Designing a minibinder against a bacterial acyl-CoA thioesterase

Target, a bacterial acyl-CoA thioesterase: MTGARSDGEPTISESRVRVRYAETDQMGVVYHSNYFIWFEVGRVELLRQLGFSYREMEREDGCYIAVVNARCRYKAPARYDDEIVIRTHLKNVRESVVRFKYQAVRVSDRTLLAEAETTHVVTDENLNRRLIPEKYMRAFREAVGRVGPGL

Starting binder: QEYVNFAEAVGSSDDEDEGLDILKLATIVEKLGVEMTKEEFEEFREVMREFKRKNGIATLTYEQVLALFEEWRRERQ

In silico complex, binder last:
């Protein structure tokens, strides 16, 4: 039996990736678009921690999470064979909209490589907006926790 | 670039409803096997915006985007 979380802290997923040669440009630096692939890994893992998978949501509930906005601020380059931790948490959730935040950190020296945010709308298979089913909404609200320290 | 990159186009809007409309367009363009230039995209984006404004709606259904796109393409010939 798990007790209720009393601290209001957001649930954070940590996903590890190792930079592959194919992910780098001719300068040996990771293409910026690859960060969003890693962020997807983080999103998938966070949802799994909450007890869900994209596959189950799509197949059982006809519920799709479509990316409608993505922002990333790149702070330092990642290079071939770096090991990176993607820290992922839910920023907020409302009716049909879910927002995630990400930090990409190089393991070897703890350098913050990038910060990002994605905005998603929950849709049916035809990309028409729908309400987030309550079974997910409850878990999402709990995973968001409270906004900021002591709020 | 002369051709639109839909991943960038979706992310270019702060309006979630427009982001969904653009994503529906990207799906349609892919299924039809058509390429759009950046100029064509911006022109059609305005077609979608005008339709929404005229009809007082915030977003388009997939079917509405498809119908507008097919009509827009015909008129450009």
């Amino acid at each position: 039996m798990t007790g209720a979380r009393s601290d209001g802290e957001p649930t954070i997923s940590e996903s590890r990736v190792r930079v592959r040669y194919a992910e780098t440009d001719q300068m040996g630096v990771v293409y910026h678009s690859n960060y969003f692939i890693w962020f997807e890994v983080g999103r998938v893992e966070l949802l799994r921690q909450l007890g869900f998978s994209y596959r189950e949501m799509e197949r059982e509930d006809g519920c799709y999470i479509a990316v409608v906005n993505a922002r990333c601020r790149y702070k330092a380059p990642a290079r071939y064979d770096d090991e990176i931790v993607i820290r992922t948490h839910l920023k907020n959730v409302r009716e049909s909209v879910v927002r995630f935040k990400y930090q990409a950190v190089r393991v070897s020296d703890r350098t913050l490589l990038a910060e990002a945010e994605t905005t998603h709308v929950v849709t049916d298979e035809n990309l028409n907006r729908r309400l987030i089913p309550e079974k997910y909404m409850r878990a999402f609200r709990e995973a968001v926790g409270r906004v900021g320290p002591g709020l | 670039q002369e051709y639109v990159n839909f991943a960038e186009a979706v992310g270019s809007s702060d309006d979630e409803d427009e982001g969904l409309d653009i994503l529906k367009l990207a799906t349609i363009v892919e299924k039809l096997g058509v390429e759009m230039t950046k100029e064509e995209f911006e022109e059609f984006r305005e077609v979608m915006r005008e339709f929404k404004r005229k009809n007082g709606i915030a977003t388009l259904t997939y079917e509405q985007v498809l119908a507008l796109f097919e009509e827009w393409r015909r008129e450009r010939q």

All structures and effects described here come from computation, not from experiment.

1. Should the binder be given Gly19 to Ala, Thr59 to Glu and Thr61 to Leu, recognition of the target is predicted to improve. The starting binder cannot be placed reliably, but this mutant can. Ala19, in helix 2, rests against the target's strand residue Val68. In a binder loop, Glu59 forms a salt bridge with the target's Arg129 and a hydrogen bond to its backbone, while Leu61 lies against neighbouring Asn128. Any of these could help, and the edits pass together into the incumbent, the best design so far.

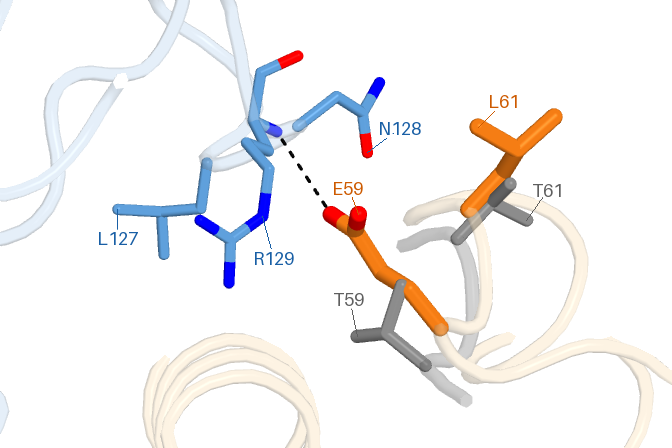
Thr59 to Glu and Thr61 to Leu beside target Leu127, Asn128 and Arg129, with old side chains gray, new ones orange and target residues blue. Throughout, dashed lines are the polar contacts of just the one model drawn; the text goes by what most predictions agree on, which may be fewer bonds.

2. Introduced into helix 2, Thr27 to Ala and Glu30 to Lys are a predicted improvement for binding. Position 27 only grazes the target's Leu127, before and after, and position 30 makes no lasting contact. Elsewhere, the binder's Glu16 settles against target Val68, Gly11 loses a backbone hydrogen bond to target Asn69, and Leu20 leaves target Thr123. These shifts do not clearly explain the gain. Both edits are kept.

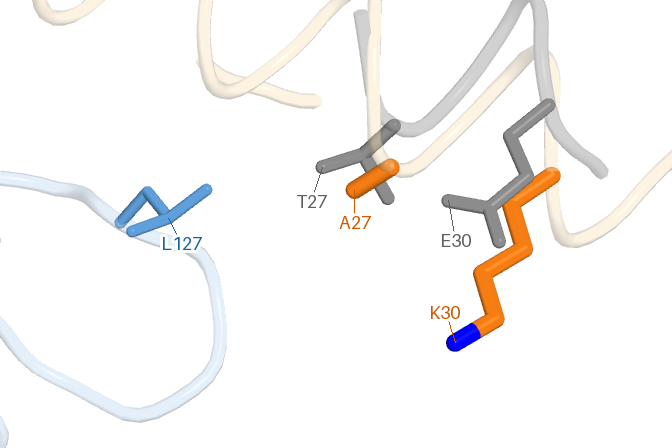
Thr27 to Ala and Glu30 to Lys, shown with target Leu127.

3. With Glu59 to Lys on the binder, predicted affinity falls far below the incumbent's. The glutamate pairs with the target's Arg129, whereas the lysine mutant has no dependable binding position. Putting a positive charge beside an arginine probably turns attraction into repulsion. Since this edit comes alone, the loss can be assigned to position 59, and Glu59 stays.

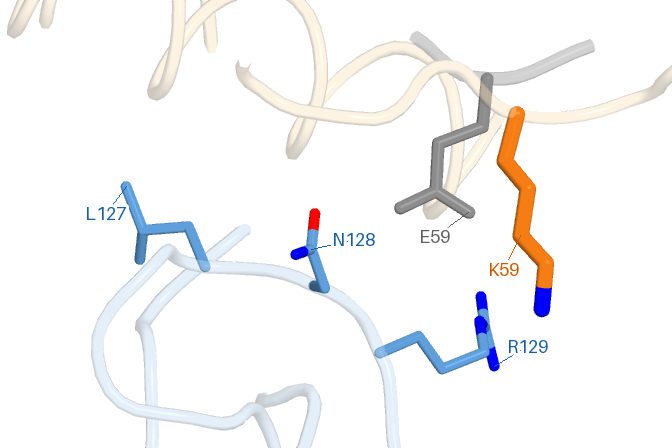
Glu59 to Lys beside target Leu127, Asn128 and Arg129.

4. If we introduce Gly11 to Ile, we see tighter binding in the model. Glycine at this helix 1 position has no side chain and, in the incumbent, no persistent contact. Isoleucine reaches the target's strand residues Asn69 and Ala70, and its branched hydrocarbon likely helps by covering surface that glycine leaves open. This mutant becomes the incumbent.

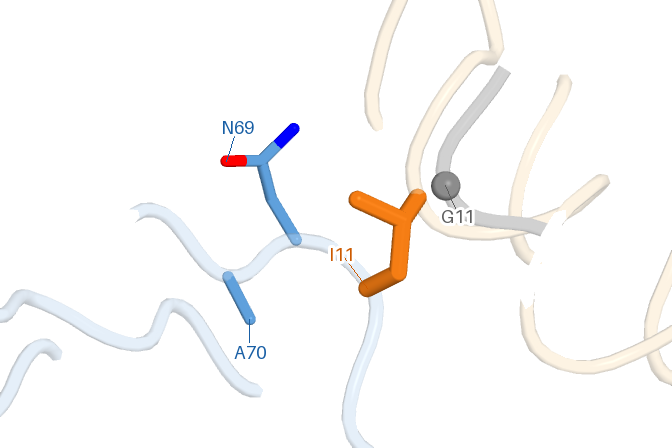
Gly11 to Ile beside target Asn69 and Ala70.

5. In the mutant with Ser12 to Glu and Glu63 to Asp, the computed bond with the target is stronger than in the incumbent. Position 12, in helix 1, makes no regular contact in either form. In helix 4, Glu63 brushes the target's Asn126 and Asn128, and the shorter aspartate no longer does. The binder's Glu16 also loses touch with target Val97. The contacts offer no explanation for the gain, but both edits are carried forward.

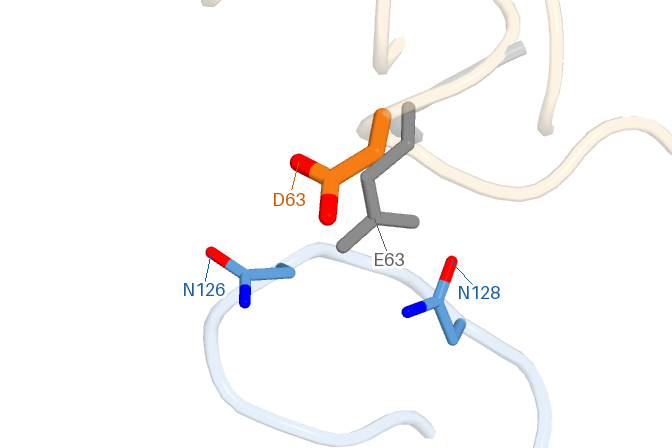
Glu63 to Asp, shown with target Asn126 and Asn128.

6. Should Ala19 to Val, Lys24 to His and Tyr62 to Phe be made, recognition is expected to deteriorate sharply. In the incumbent, Ala19 meets target Val68. Lys24, in helix 2, lies along target Leu127 and Asn128 and hydrogen-bonds to the Leu127 backbone. Tyr62, in helix 4, leans on target Asn126 and makes a backbone hydrogen bond with Asn128. The mutant has no reliable placement and is dropped. Valine may crowd its site, histidine may lack lysine's reach, or the tyrosine hydroxyl may matter; these possibilities cannot be separated.

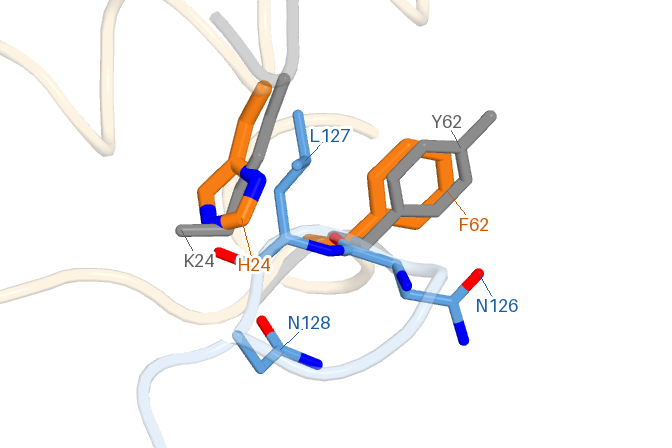
Lys24 to His and Tyr62 to Phe beside target Asn126, Leu127 and Asn128.

7. Introduced into the incumbent, Leu20 to Glu and Leu61 to Glu are a large setback for predicted binding. Leu20, in helix 2, nestles against the target's Val68, Val121 and Arg129, and Leu61 against its Asn128. With both changed, the model finds no convincing complex. Burying a charged group among valines is a plausible cost, though position 61 may share the blame. Both leucines stay.

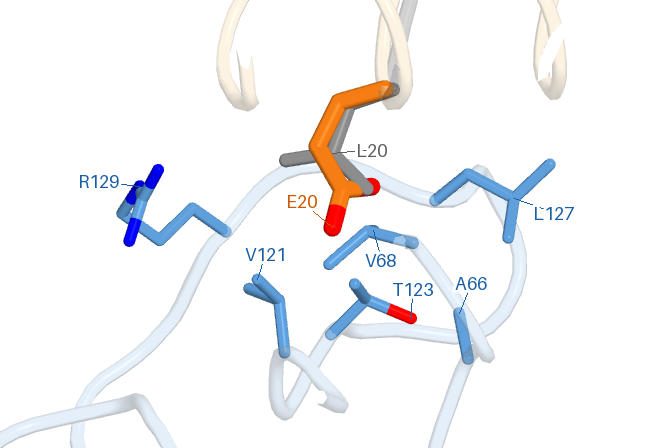
Leu20 to Glu, laid onto the earlier design's pose, near target Val68, Val121 and Arg129.

8. With Val10 to Leu on the binder, computed affinity decreases relative to the incumbent. Val10, in helix 1, sits snugly against target Val68. Leucine, although larger, only skims target Val67 and Val68, and the binder's Ile11 loses its hold on target Asn69 and Ala70. The different shape seems to disturb how this end of the helix meets the strand, so Val10 is retained.

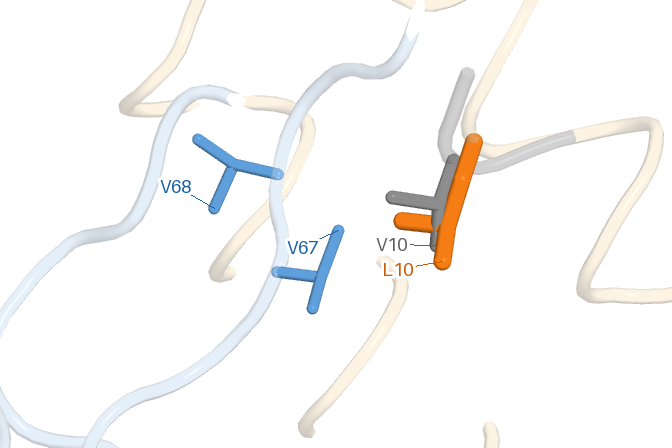
Val10 to Leu beside target Val67 and Val68.

9. If we introduce Ile11 to Glu, the prediction is looser binding. The contacts with target Asn69 and Ala70 disappear, and glutamate makes no lasting ones in their place. Together with the glycine result, this suggests that the site favors nonpolar bulk, since a charged side chain tends to stay in water. Ile11 remains.

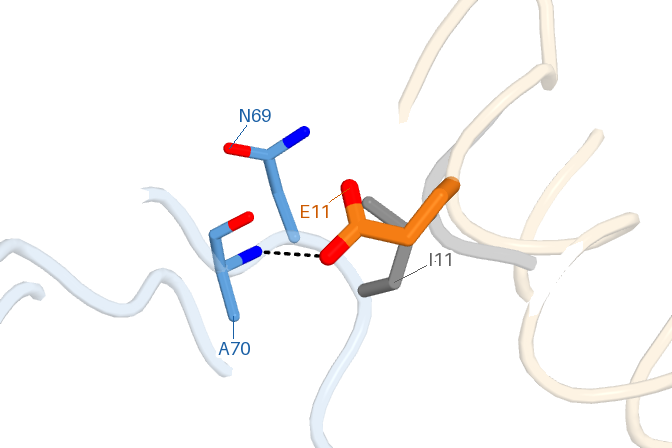
Ile11 to Glu, shown with target Asn69 and Ala70.

10. In the mutant with Ala19 to Lys and Leu20 to Val, the modelled bond with the target is far weaker than in the incumbent. Both original residues touch target Val68, and Leu20 also reaches target Val121 and Arg129. The mutant cannot be positioned with confidence. Lysine may be too long and polar for the alanine's place, or valine too short to fill the leucine's. Neither edit is kept.

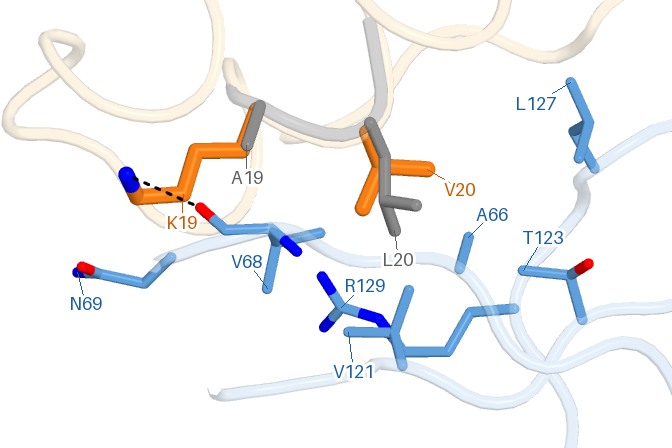
Leu20 to Val and Ala19 to Lys near target Val68, Val121 and Arg129.

11. Should Val10 to Ala, Glu59 to His and Leu61 to Met be made, predicted recognition deteriorates greatly. Ala10 keeps only a faint contact with target Val68. His59 gives up both the salt bridge and the hydrogen bond to target Arg129, while Met61 still lies against target Asn128. The lost contacts point toward positions 10 and 59, and the latter fits the earlier lysine result, but no edit is isolated here. The incumbent stands.

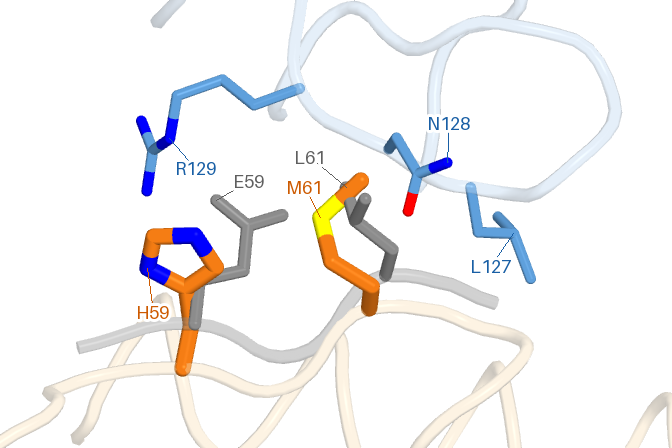
Glu59 to His and Leu61 to Met beside target Leu127, Asn128 and Arg129.

12. Introduced together, Asp17 to Glu, Leu20 to Tyr and Glu59 to Asp are a severe setback for modelled binding. In the incumbent, Asp17 of helix 2 and Glu59 each form a salt bridge with target Arg129, which Leu20 also touches. The mutant has no trustworthy placement and is discarded. Its charges are unchanged, so geometry is the likelier problem: the acids have different reaches, and tyrosine may be too large for the space by target Val68 and Val121.

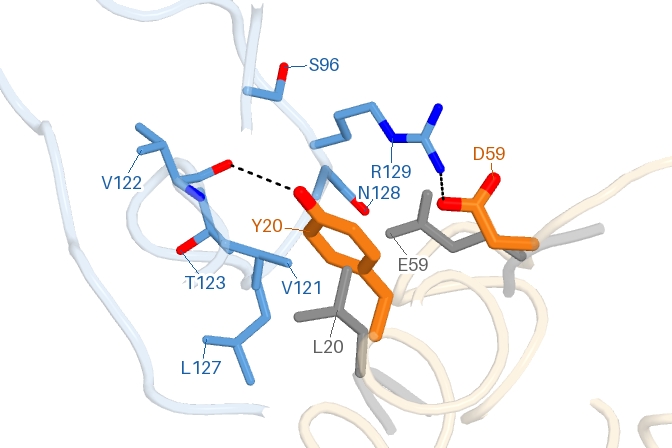
Leu20 to Tyr and Glu59 to Asp near target Val121, Thr123, Leu127 and Arg129.

13. With Glu16 to Val on the binder, predicted affinity roughly matches the incumbent's. Glu16, in helix 2, touches target Val68 and forms a salt bridge with target Arg99. Valine keeps the former contact and loses the latter. Perhaps the bridge contributes little in this setting, or a more hydrophobic contact makes up for it. With no clear gain, Glu16 stays.

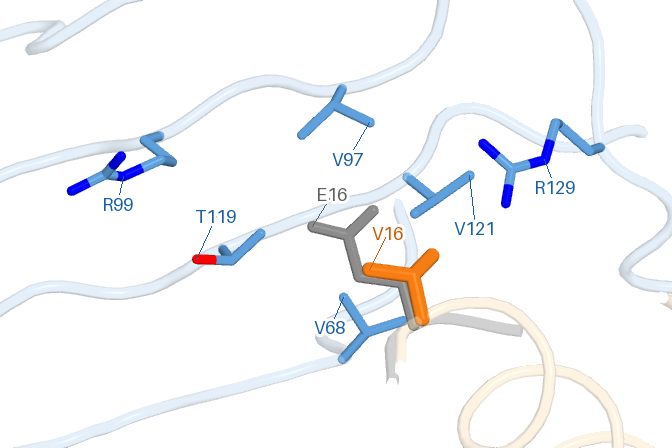
Glu16 to Val near target Val68, Arg99 and Arg129.

14. If we introduce Asp17 to Gly, we see tighter computed binding. The aspartate's salt bridge with target Arg129 goes, and glycine scarcely reaches that residue. However, the binder's Glu16 now pairs with Arg129 as well as target Arg99. Glu59 keeps its own salt bridge and trades its hydrogen bond to the Arg129 backbone for close packing against the residue. Removing the aspartate may let the arginine settle more favorably between the glutamates, a reason to look beyond the edited position. This mutant becomes the incumbent.

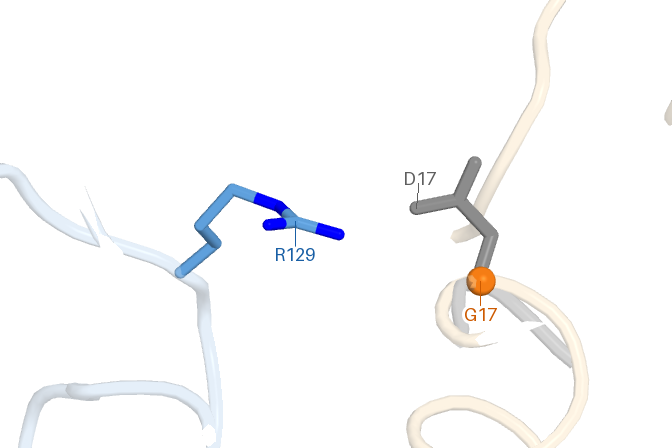
Asp17 to Gly beside target Arg129.

15. In the mutant with Glu16 to Tyr, Lys24 to Arg and Tyr62 to Gly, the predicted bond with the target is much weaker than in the incumbent. Tyrosine cannot reproduce Glu16's salt bridges to target Arg99 and Arg129. Arginine keeps Lys24's charge but brings a broader tip to target Leu127, and glycine removes the ring beside target Asn126. No reliable complex emerges, and any of these changes could be responsible. None is adopted.

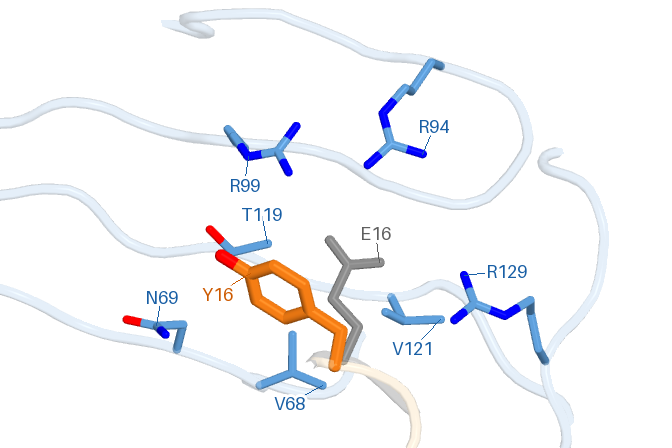
Glu16 to Tyr, laid onto the earlier design's pose, near target Val68, Arg99 and Arg129.

16. Should Val10 to Leu and Leu61 to His be made, recognition is predicted to deteriorate. His61 stays against target Asn128 and adds a hydrogen bond to it. But Leu10 again only skims target Val67 and Val68, and the binder's Ile11 again leaves target Asn69 and Ala70. This repeats what Val10 to Leu does alone, so that edit probably accounts for the decline, and the value of His61 remains open. The incumbent is unchanged.

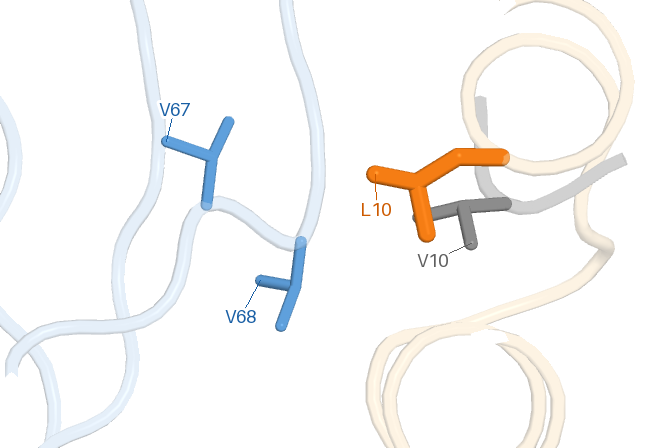
Val10 to Leu, shown with target Val67 and Val68.

17. Introduced into this binder, Lys24 to Ile and Tyr62 to Ala are a major setback for predicted binding. Isoleucine has no side-chain donor to replace the lysine's hydrogen bond to the target's Leu127 backbone, and alanine lacks the ring that covers target Asn126. The mutant cannot be placed dependably and is set aside. Their hold on this target loop appears important, but Lys24 and Tyr62 are only ever changed together, so their separate contributions are unknown.

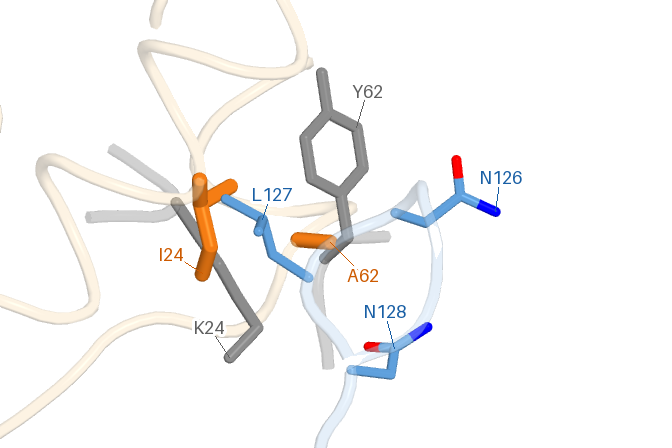
Lys24 to Ile and Tyr62 to Ala beside target Asn126, Leu127 and Asn128.

The best design overall is mutant 14, which has a confidently modelled interface and is predicted to bind far better than the start. It carries Gly11 to Ile, Ser12 to Glu, Asp17 to Gly, Gly19 to Ala, Thr27 to Ala, Glu30 to Lys, Thr59 to Glu, Thr61 to Leu and Glu63 to Asp.

Final binder: QEYVNFAEAVIESDDEGEALDILKLAAIVKKLGVEMTKEEFEEFREVMREFKRKNGIAELLYDQVLALFEEWRRERQ

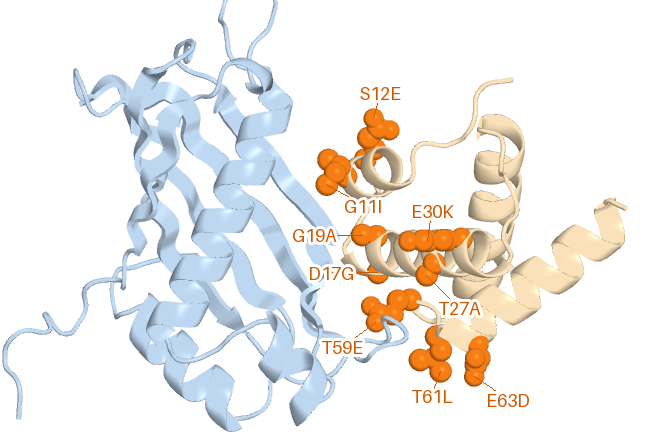
The whole final complex, with the target pale blue, the binder pale orange and side chains that differ from the start as orange spheres.

Against the target's strands, the predictions favor well-fitted nonpolar side chains on the binder: Val10, Ala19 and Leu20 around target Val68, with Leu20 extending to target Val121, and Ile11 over target Asn69 and Ala70. They disfavor leucine at position 10 and glycine or glutamate at 11. Changing size or adding charge at 19 and 20 also looks risky, though that evidence comes only from combined edits.

Around the target's Arg129, the predictions favor glutamate at binder position 59, where a positive charge is to be avoided, and glycine over aspartate at 17. The binder's Glu16 pairs with both target Arg99 and Arg129, although valine does about as well while Asp17 is present. Along the target loop from Asn126 to Asn128, they favor keeping the binder's long hydrogen-bond donor Lys24 and aromatic Tyr62 together, with Leu61 against Asn128. Methionine and histidine also reach Asn128 from position 61, but neither is tested alone.